Side-chain swaps in a minibinder against a Xaviernesmea rhizosphaerae recombinase

The target is a recombinase from Xaviernesmea rhizosphaerae.

Target sequence: MNRPVLFSPEAITDLSDFLDYLVPLAGEAIARRTVDRLINHCRESSLFPERGQAYDDIRPGLRIVGYRRRASIAFVVMTDRIMILRIFIGGRQIRLDGL

Starting minibinder sequence: EPVPTVAELQEIAREAGRRFEPLSPDGLHHRVELPSGTPVEIKGEPPEEVLRAGLSPGEMRAVEREIAEETMRIIRRLLEHYQPPR

Predicted starting complex, target first:
């Protein structure tokens, strides 16, 4: 169960956009810590992949898990890795197409 | 938006005080420090529907090249974003 956790380029863009959103609201230091906590939560998903809602009919291994009612994390569990596909920040509609 | 080279990304990372390491020759896999200082591995992959579309090897290489180019653009924006205070 010690699969490396990798981020898609799209998930990185989602995180960058979240940071941009947070900086004017909370200041740079709090925004960076908040994004860092979200990243650490994504890594913890490799330990407990069963906690997410399964969407295997869309893509084998696809799971969506919530983070503190603030974000939804779409990831896929593979034999050798976990791939974070998208991070949908709270209030946004989750789009499953293209996953 | 022009596609950055690995050398350009390495220079941008160096100027920002962040680590950047290409992990594959195809431009799809990299290790990068986020603005928080946290290292992550970034991997570009075609969407599942593209993988199932039965593309020829040449068509798949073209898709992967496009993904690699966009990945490199995203990394440049990440490295330029919210640099640490001097």
């Amino acid at each position: 169960m010690n699969r490396p956790v990798l981020f898609s380029p799209e998930a990185i863009t989602d995180l960058s956009d979240f940071l941009d959103y947070l900086v004017p609201l909370a200041g740079e230091a709090i925004a960076r810590r908040t994004v860092d906590r979200l990243i650490n939560h994504c890594r913890e998903s490799s330990l407990f992949p069963e906690r997410g809602q399964a969407y295997d009919d869309i893509r084998p291994g696809l799971r969506i898990v919530g983070y503190r009612r603030r974000a939804s994390i779409a990831f896929v569990v593979m034999t050798d890795r976990i791939m974070i596909l998208r991070i949908f920040i709270g209030g946004r509609q989750i789009r499953l197409d293209g996953l | 938006e022009p596609v950055p080279t690995v050398a350009e990304l390495q220079e941008i990372a160096r100027e920002a005080g962040r680590r950047f390491e290409p992990l594959s020759p195809d431009g799809l896999h990299h290790r990068v420090e986020l603005p928080s200082g946290t290292p992550v591995e970034i991997k570009g992959e075609p969407p599942e529907e593209v993988l199932r579309a039965g593309l020829s090897p040449g068509e798949m290489r073209a898709v992967e090249r496009e993904i690699a180019e966009e990945t490199m653009r995203i990394i440049r924006r990440l490295l330029e974003h919210y640099q640490p205070p001097r």

Nothing here is measured; every structure and every outcome is a computed prediction.

The first design makes the swap L78->Q in the binder's third helix, where the leucine only grazes target I12. This is expected to reduce affinity sharply, so the starting sequence remains the running best. No reliable bound structure emerges, but a polar amide is plausibly a poor neighbour for the target's hydrophobic isoleucine.

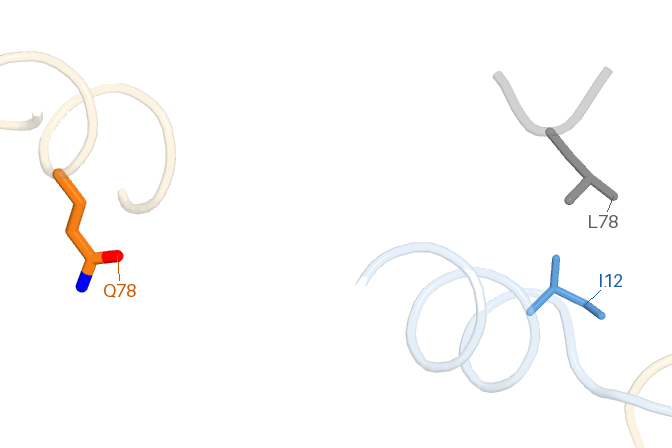
L78->Q overlaid on the starting pose near target I12, with the old side chain in gray, the new one in orange and the target in blue. Here and below, any dashes link polar atoms that lie close in one sampled model; only those that persist from model to model count as bonds in the text.

E41->Y changes the binder's third strand, where the glutamate rests against target L6 and pairs its backbone with that of target F7. Predicted affinity falls steeply, and the binding mode becomes uncertain. Tyrosine can make the same backbone hydrogen bond, so the trouble may lie in fitting a rigid, bulky ring beside the paired strands.

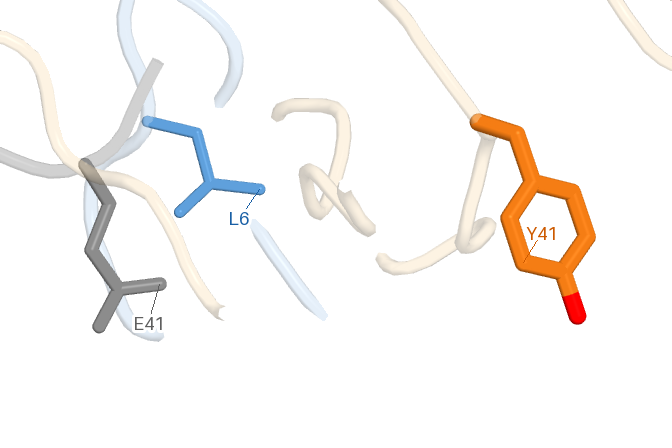
E41->Y placed on the starting pose, beside target L6.

Next come V40->T, I42->R and I74->M together. On the binder's strand, V40 touches target F7, while I42 joins I74 of the third helix against target P9 and I12. The combination is expected to reduce affinity greatly and yields no dependable pose. A charged arginine in this nonpolar cluster is a reasonable suspect, though the swaps cannot be separated.

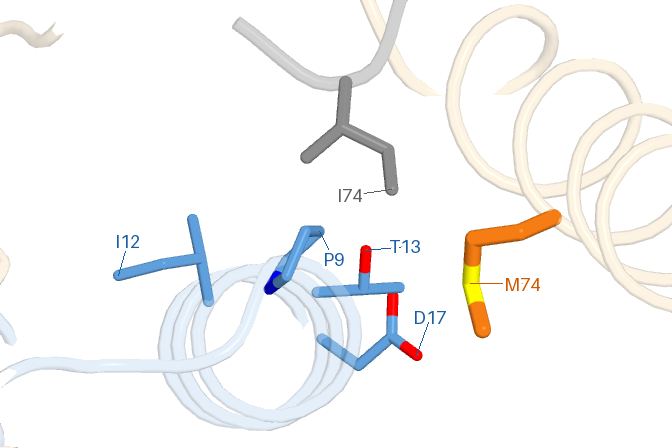
I74->M superimposed on the starting pose, with target P9, I12, T13 and D17.

Another design combines K43->A, I74->Y and P84->F. Binder K43 lies against target L6 and M83, shares a backbone hydrogen bond with target F7, and sits near the like charge of target R81. Binder I74 covers target P9 and I12, and P84, in a binder loop, just brushes target R32. Much weaker binding is predicted, with no clear placement. Alanine may give up too much packing, or either new ring may fit badly.

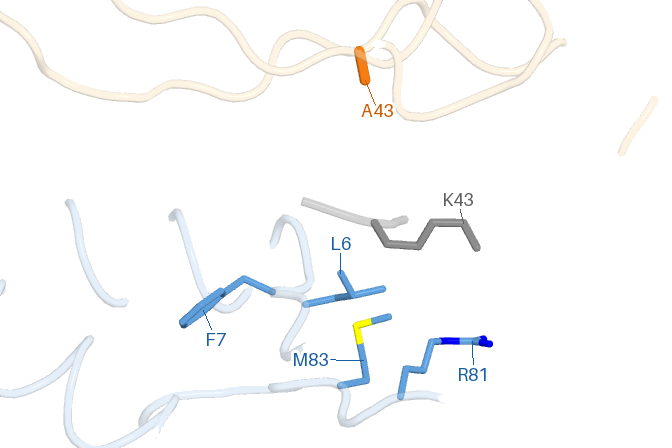
K43->A on the starting pose, among target L6, F7, R81 and M83.

I42->V shortens the binder side chain that meets target P9 and I12, and E45->N alongside it replaces a loop glutamate that forms a salt bridge with target R81 and touches target M83. A large loss of affinity is expected. The new contacts cannot be trusted, but thinner hydrophobic packing and a missing charge pair could both contribute.

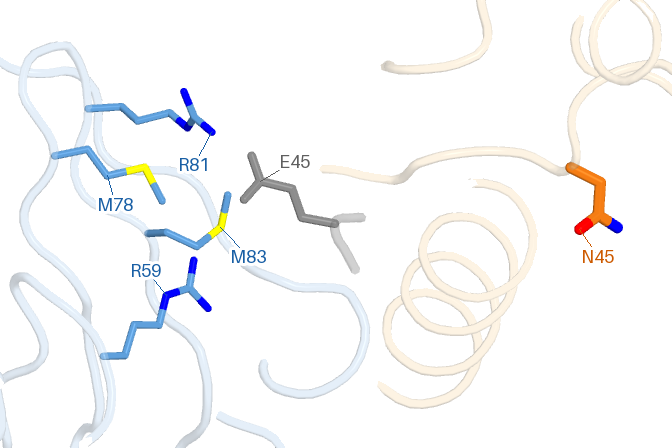
E45->N laid over the starting pose, with target R59, M78, R81 and M83.

The pair I42->E and P47->D alters that same contact with target P9 and I12, plus a binder loop proline that scarcely reaches target G98. It is expected to reduce affinity severely, leaving the complex unresolved. Burying a carboxylate against nonpolar residues is usually costly, although removing the proline might also loosen the loop.

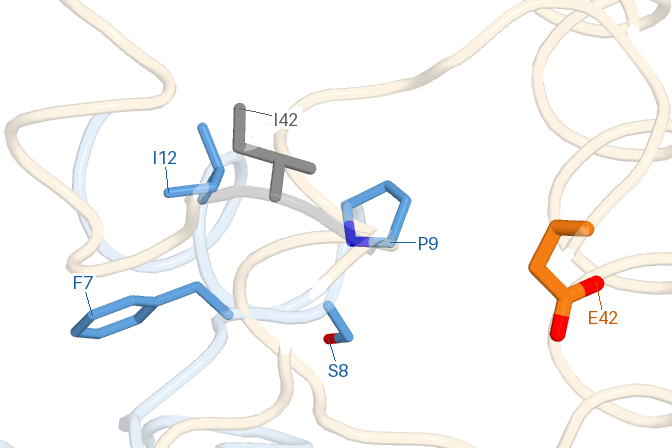
I42->E overlaid on the starting pose near target F7, S8, P9 and I12.

P35->V, P39->D and L78->I are tried as a set. Binder P35, in a loop, touches target L19 and hydrogen bonds through its backbone to target R32. The backbone of binder P39, on the strand, bonds to target R43, and binder L78 skims target I12. Modelled affinity drops far below that of the running best. With no credible pose, the cause stays open: the prolines may hold the backbone in shape, and a beta-branched isoleucine may sit less well in the helix.

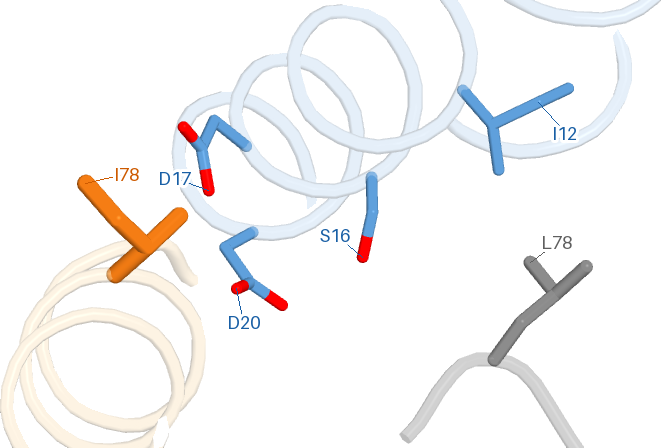
L78->I set on the starting pose, with target I12, S16, D17 and D20.

V40->A, on its own, trims the binder valine that leans on target F7. The swap is expected to reduce affinity by a wide margin. No convincing complex is found, but the likely lesson is that this strand position needs more hydrophobic bulk than a methyl group offers.

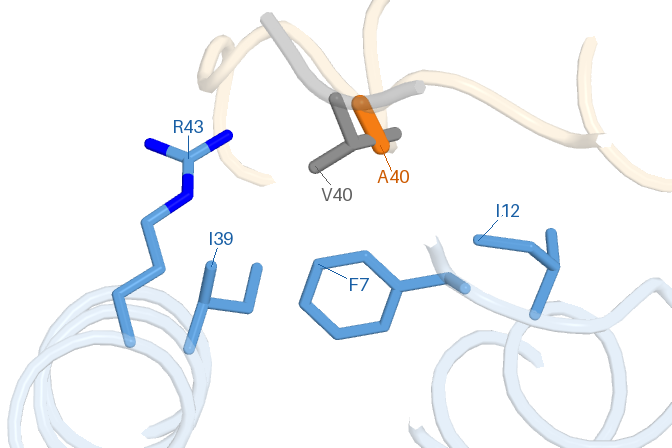
V40->A with target F7, I12, I39 and R43.

E49->A removes a glutamate in the binder's second helix that has no lasting contact with the target. The prediction is for far weaker binding and no settled pose. The contacts do not explain this result.

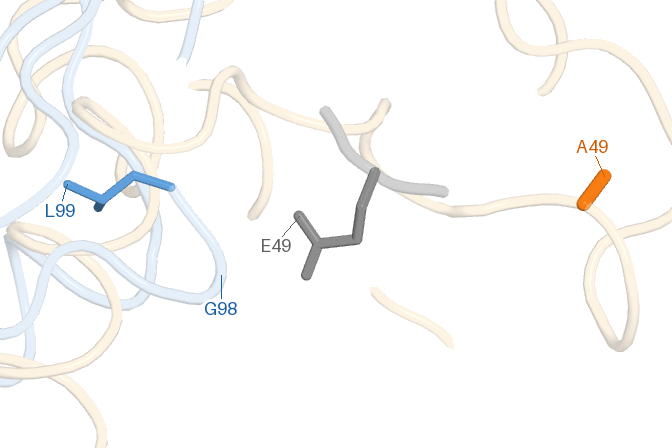
E49->A superimposed on the starting pose, near target G98 and L99.

K43->L replaces the binder lysine that touches target L6 and M83, pairs with the backbone of target F7 and lies close to target R81. It is expected to enhance affinity, and this design becomes the running best. Leucine keeps the packing and the backbone bond, although binder E45 stops touching target M83 and binder Y82 no longer presses against target D20. The probable benefit is that leucine does the work of lysine's hydrocarbon stem without bringing a positive charge near the target arginine.

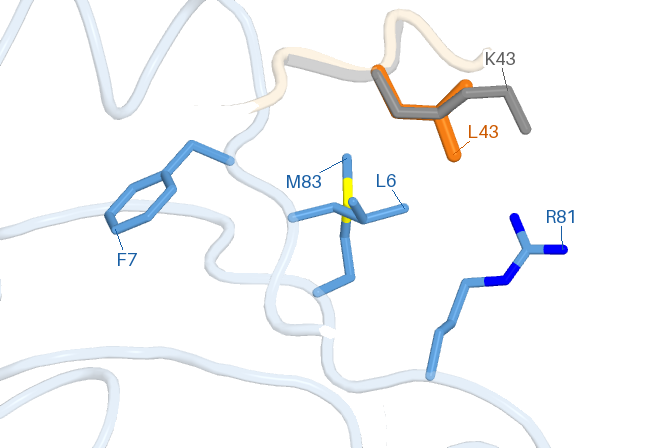
K43->L surrounded by target L6, F7, R81 and M83.

With L43 carried forward, the next design adds V40->D, E41->D and Y82->F. Binder V40 contacts target F7, and binder E41 meets target L6 and the F7 backbone. Binder Y82, in the third helix, rests on target L19 and hydrogen bonds to target D20. Expected affinity plunges, and no pose is trustworthy. Aspartate against the target's phenylalanine would be a poor substitute for valine, but the lost tyrosine hydroxyl may matter too.

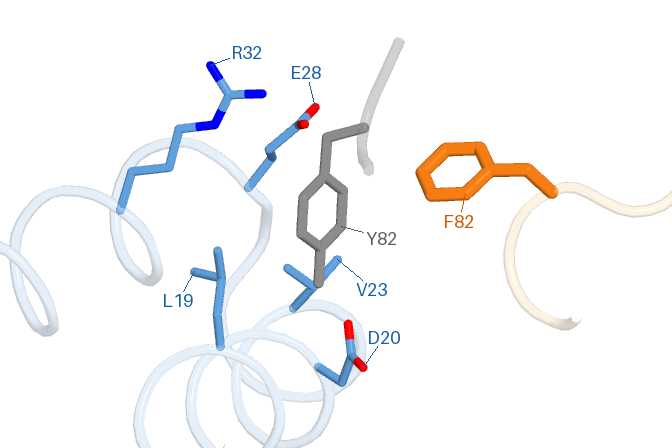
Y82->F laid onto the earlier design's pose, with target L19, D20, V23, E28 and R32.

E15->R, in the binder's first helix, and Q83->L, in the loop after its third, change residues with no consistent target contact. Together they are expected to enhance affinity, and both join the running best. Binder R15 still has no steady partner on the target, while the L83 backbone hydrogen bonds to target R32. Binder R77 gains packing with target S16 and a salt bridge to target D17, and binder T38 now touches target R43. In exchange, binder S36 loses its hydrogen bond to target D36, and binder E45 and E48 lose salt bridges to target R59. The binder may be settling a little differently, but neither swap can be credited alone.

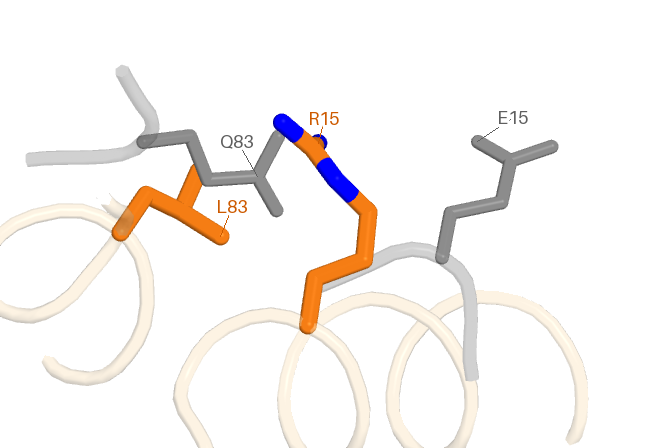
Q83->L and E15->R, with no target residue near enough to draw.

E41->K and E45->A take away two binder acids, the first lying on target L6 and paired with the F7 backbone, the second bridging to target R81. A major reduction in affinity is predicted, without a well-defined complex. The salt bridge can no longer form, and the shift toward positive charge may be unwelcome near the target's arginines.

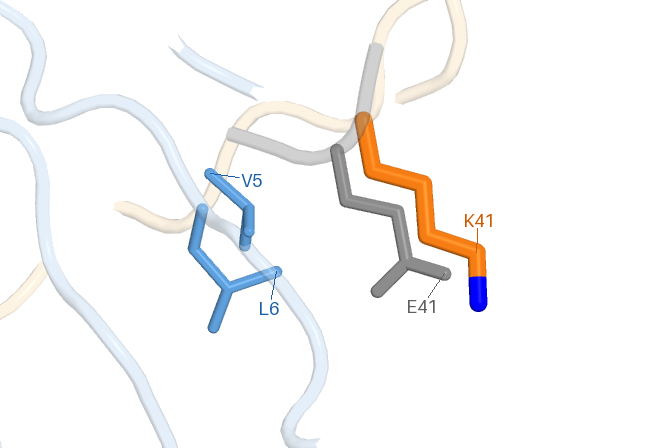
E41->K beside target V5 and L6.

V3->T, R18->A and L78->F come next. The first two sit in binder loops with no steady hold on the target, while L78 in the running best packs against target I12. The set is expected to enhance affinity, and all three swaps are kept. The loop positions stay out of contact, but F78 spans target I12, L15 and L19. Binder S36 regains its bond to target D36, and binder T38 shifts its packing from target R43 to I39. Fuller coverage of the target helix's hydrophobic face is the likeliest explanation, though the phenylalanine is not tested alone.

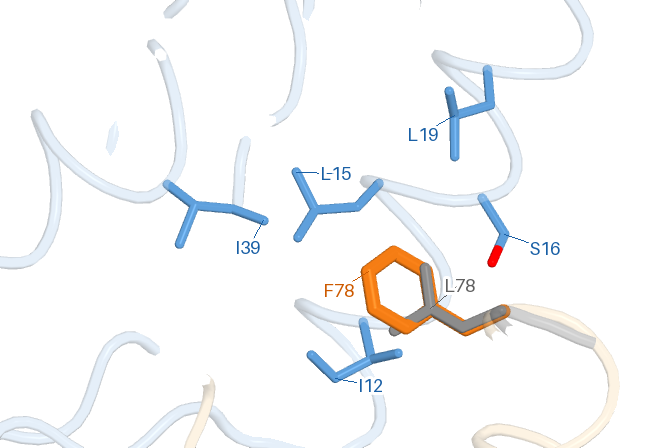
L78->F with target I12, L15, S16, L19 and I39.

E41->D shortens the binder residue on target L6, and I74->F, made with it, enlarges the one on target P9 and I12. Affinity is expected to stay about the same, so the running best stands. Binder D41 keeps both the L6 contact and the backbone bond to target F7, while binder F74 touches target P9 but not I12. The backbone of binder P39 gains a bond to target R43, and binder T38 loses target I39. These small changes may offset each other.

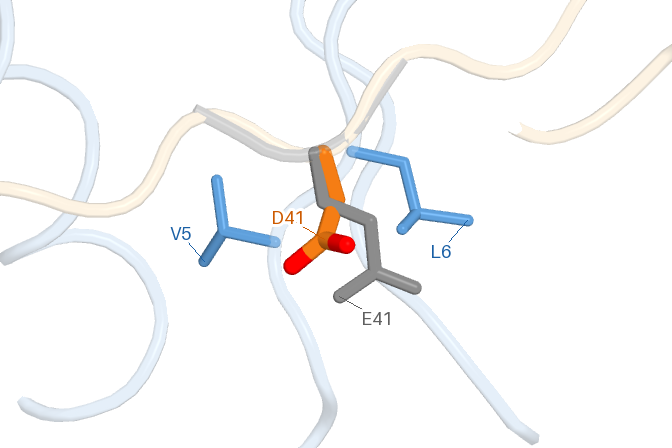
E41->D next to target V5 and L6.

E41->M alone replaces the binder glutamate at target L6 and F7 with an uncharged, flexible chain. Predicted affinity is essentially unchanged, and the swap is not kept. Methionine preserves the packing and the backbone pairing, though binder I42 loses contact with target P9. In this background, the negative charge at binder position 41 appears dispensable.

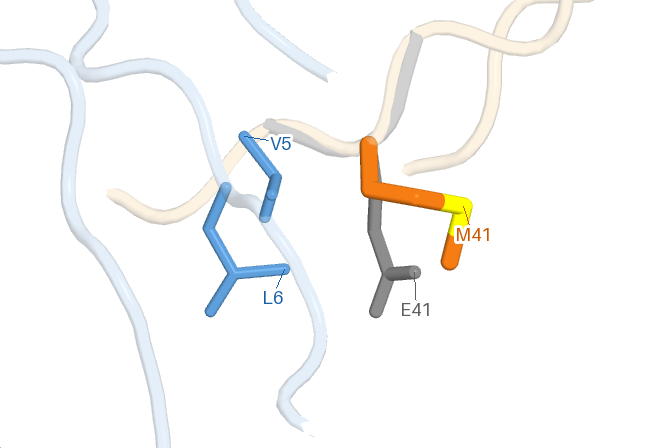
E41->M alongside target V5 and L6.

L43->V and I74->T shrink two binder side chains. L43 now touches target L6, R81 and M83, and I74 meets target P9 and I12. Little change in affinity is expected, and neither is adopted. Binder V43 retains only target L6 and the backbone bond to F7, while T74 keeps both partners. Binder R77 loses its packing on target S16 and its salt bridge to target D20, and binder L83 loses its bond to target R32. Valine, like leucine, is nonpolar and still reaches target L6, which may be enough.

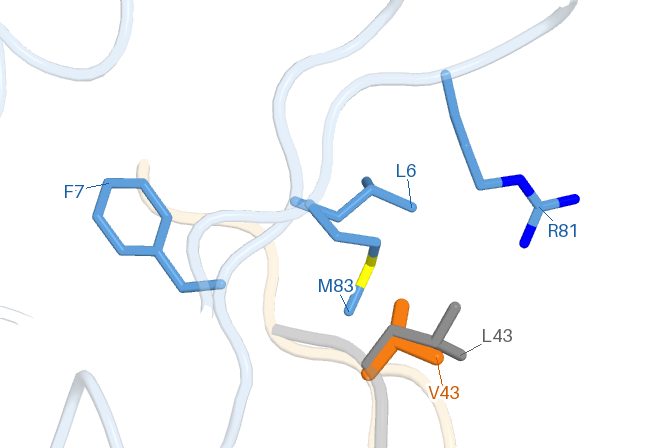
L43->V among target L6, F7, R81 and M83.

R77->G removes a side chain in the binder's third helix that lies against target S16 and forms salt bridges with target D17 and D20. It is expected to leave affinity roughly where it is, so the arginine stays. Glycine hardly reaches target S16, and the bond from binder L83 to target R32 disappears. The salt bridges may add little, as is common where water competes for the charges.

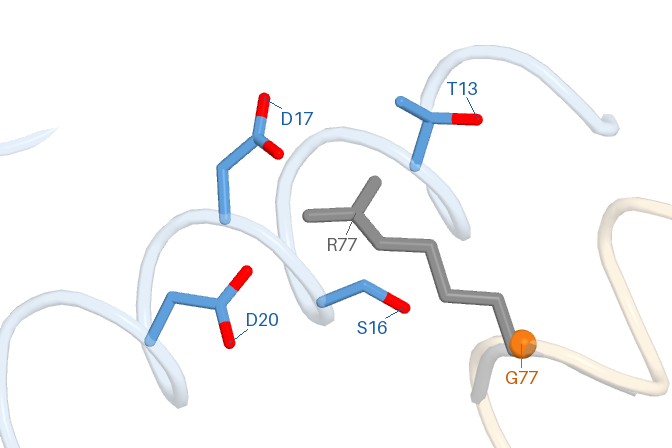
R77->G with target T13, S16, D17 and D20.

The best design overall carries V3->T, E15->R, R18->A, K43->L, L78->F and Q83->L, and is expected to bind far more strongly than the starting minibinder.

Final sequence: EPTPTVAELQEIARRAGARFEPLSPDGLHHRVELPSGTPVEILGEPPEEVLRAGLSPGEMRAVEREIAEETMRIIRRFLEHYLPPR

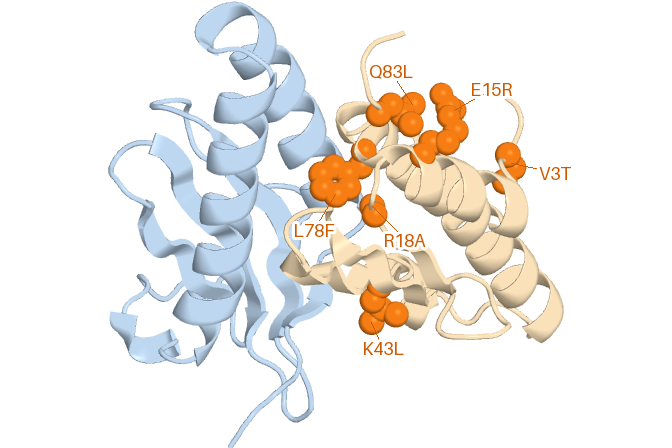
The whole final complex, with the target in pale blue, the binder in pale orange and the side chains that differ from the start as orange spheres.

The predictions favor a binder that pairs its third strand with the backbone of target F7, through binder positions 41 and 43, and surrounds that pairing with hydrophobic side chains. That means valine at 40 against target F7 and I39, isoleucine at 42 against target P9 and I12, and leucine or valine at 43 against target L6. On the binder's third helix, the preferred design has phenylalanine at 78 across target I12, L15 and L19, with H81 and Y82 also covering target L19. Around this core, binder S36 and T38 hydrogen bond to target D36, and binder E45 pairs with target R81.

In the improved background, the predictions tolerate aspartate or methionine at binder position 41, phenylalanine or threonine at 74, and glycine at 77. They argue against alanine at 40 or 49, tyrosine at 41, lysine at 43 and glutamine at 78. Less firmly, because those swaps come in groups, they also disfavor a charge at 40 or 42 and the loss of the acid at 45.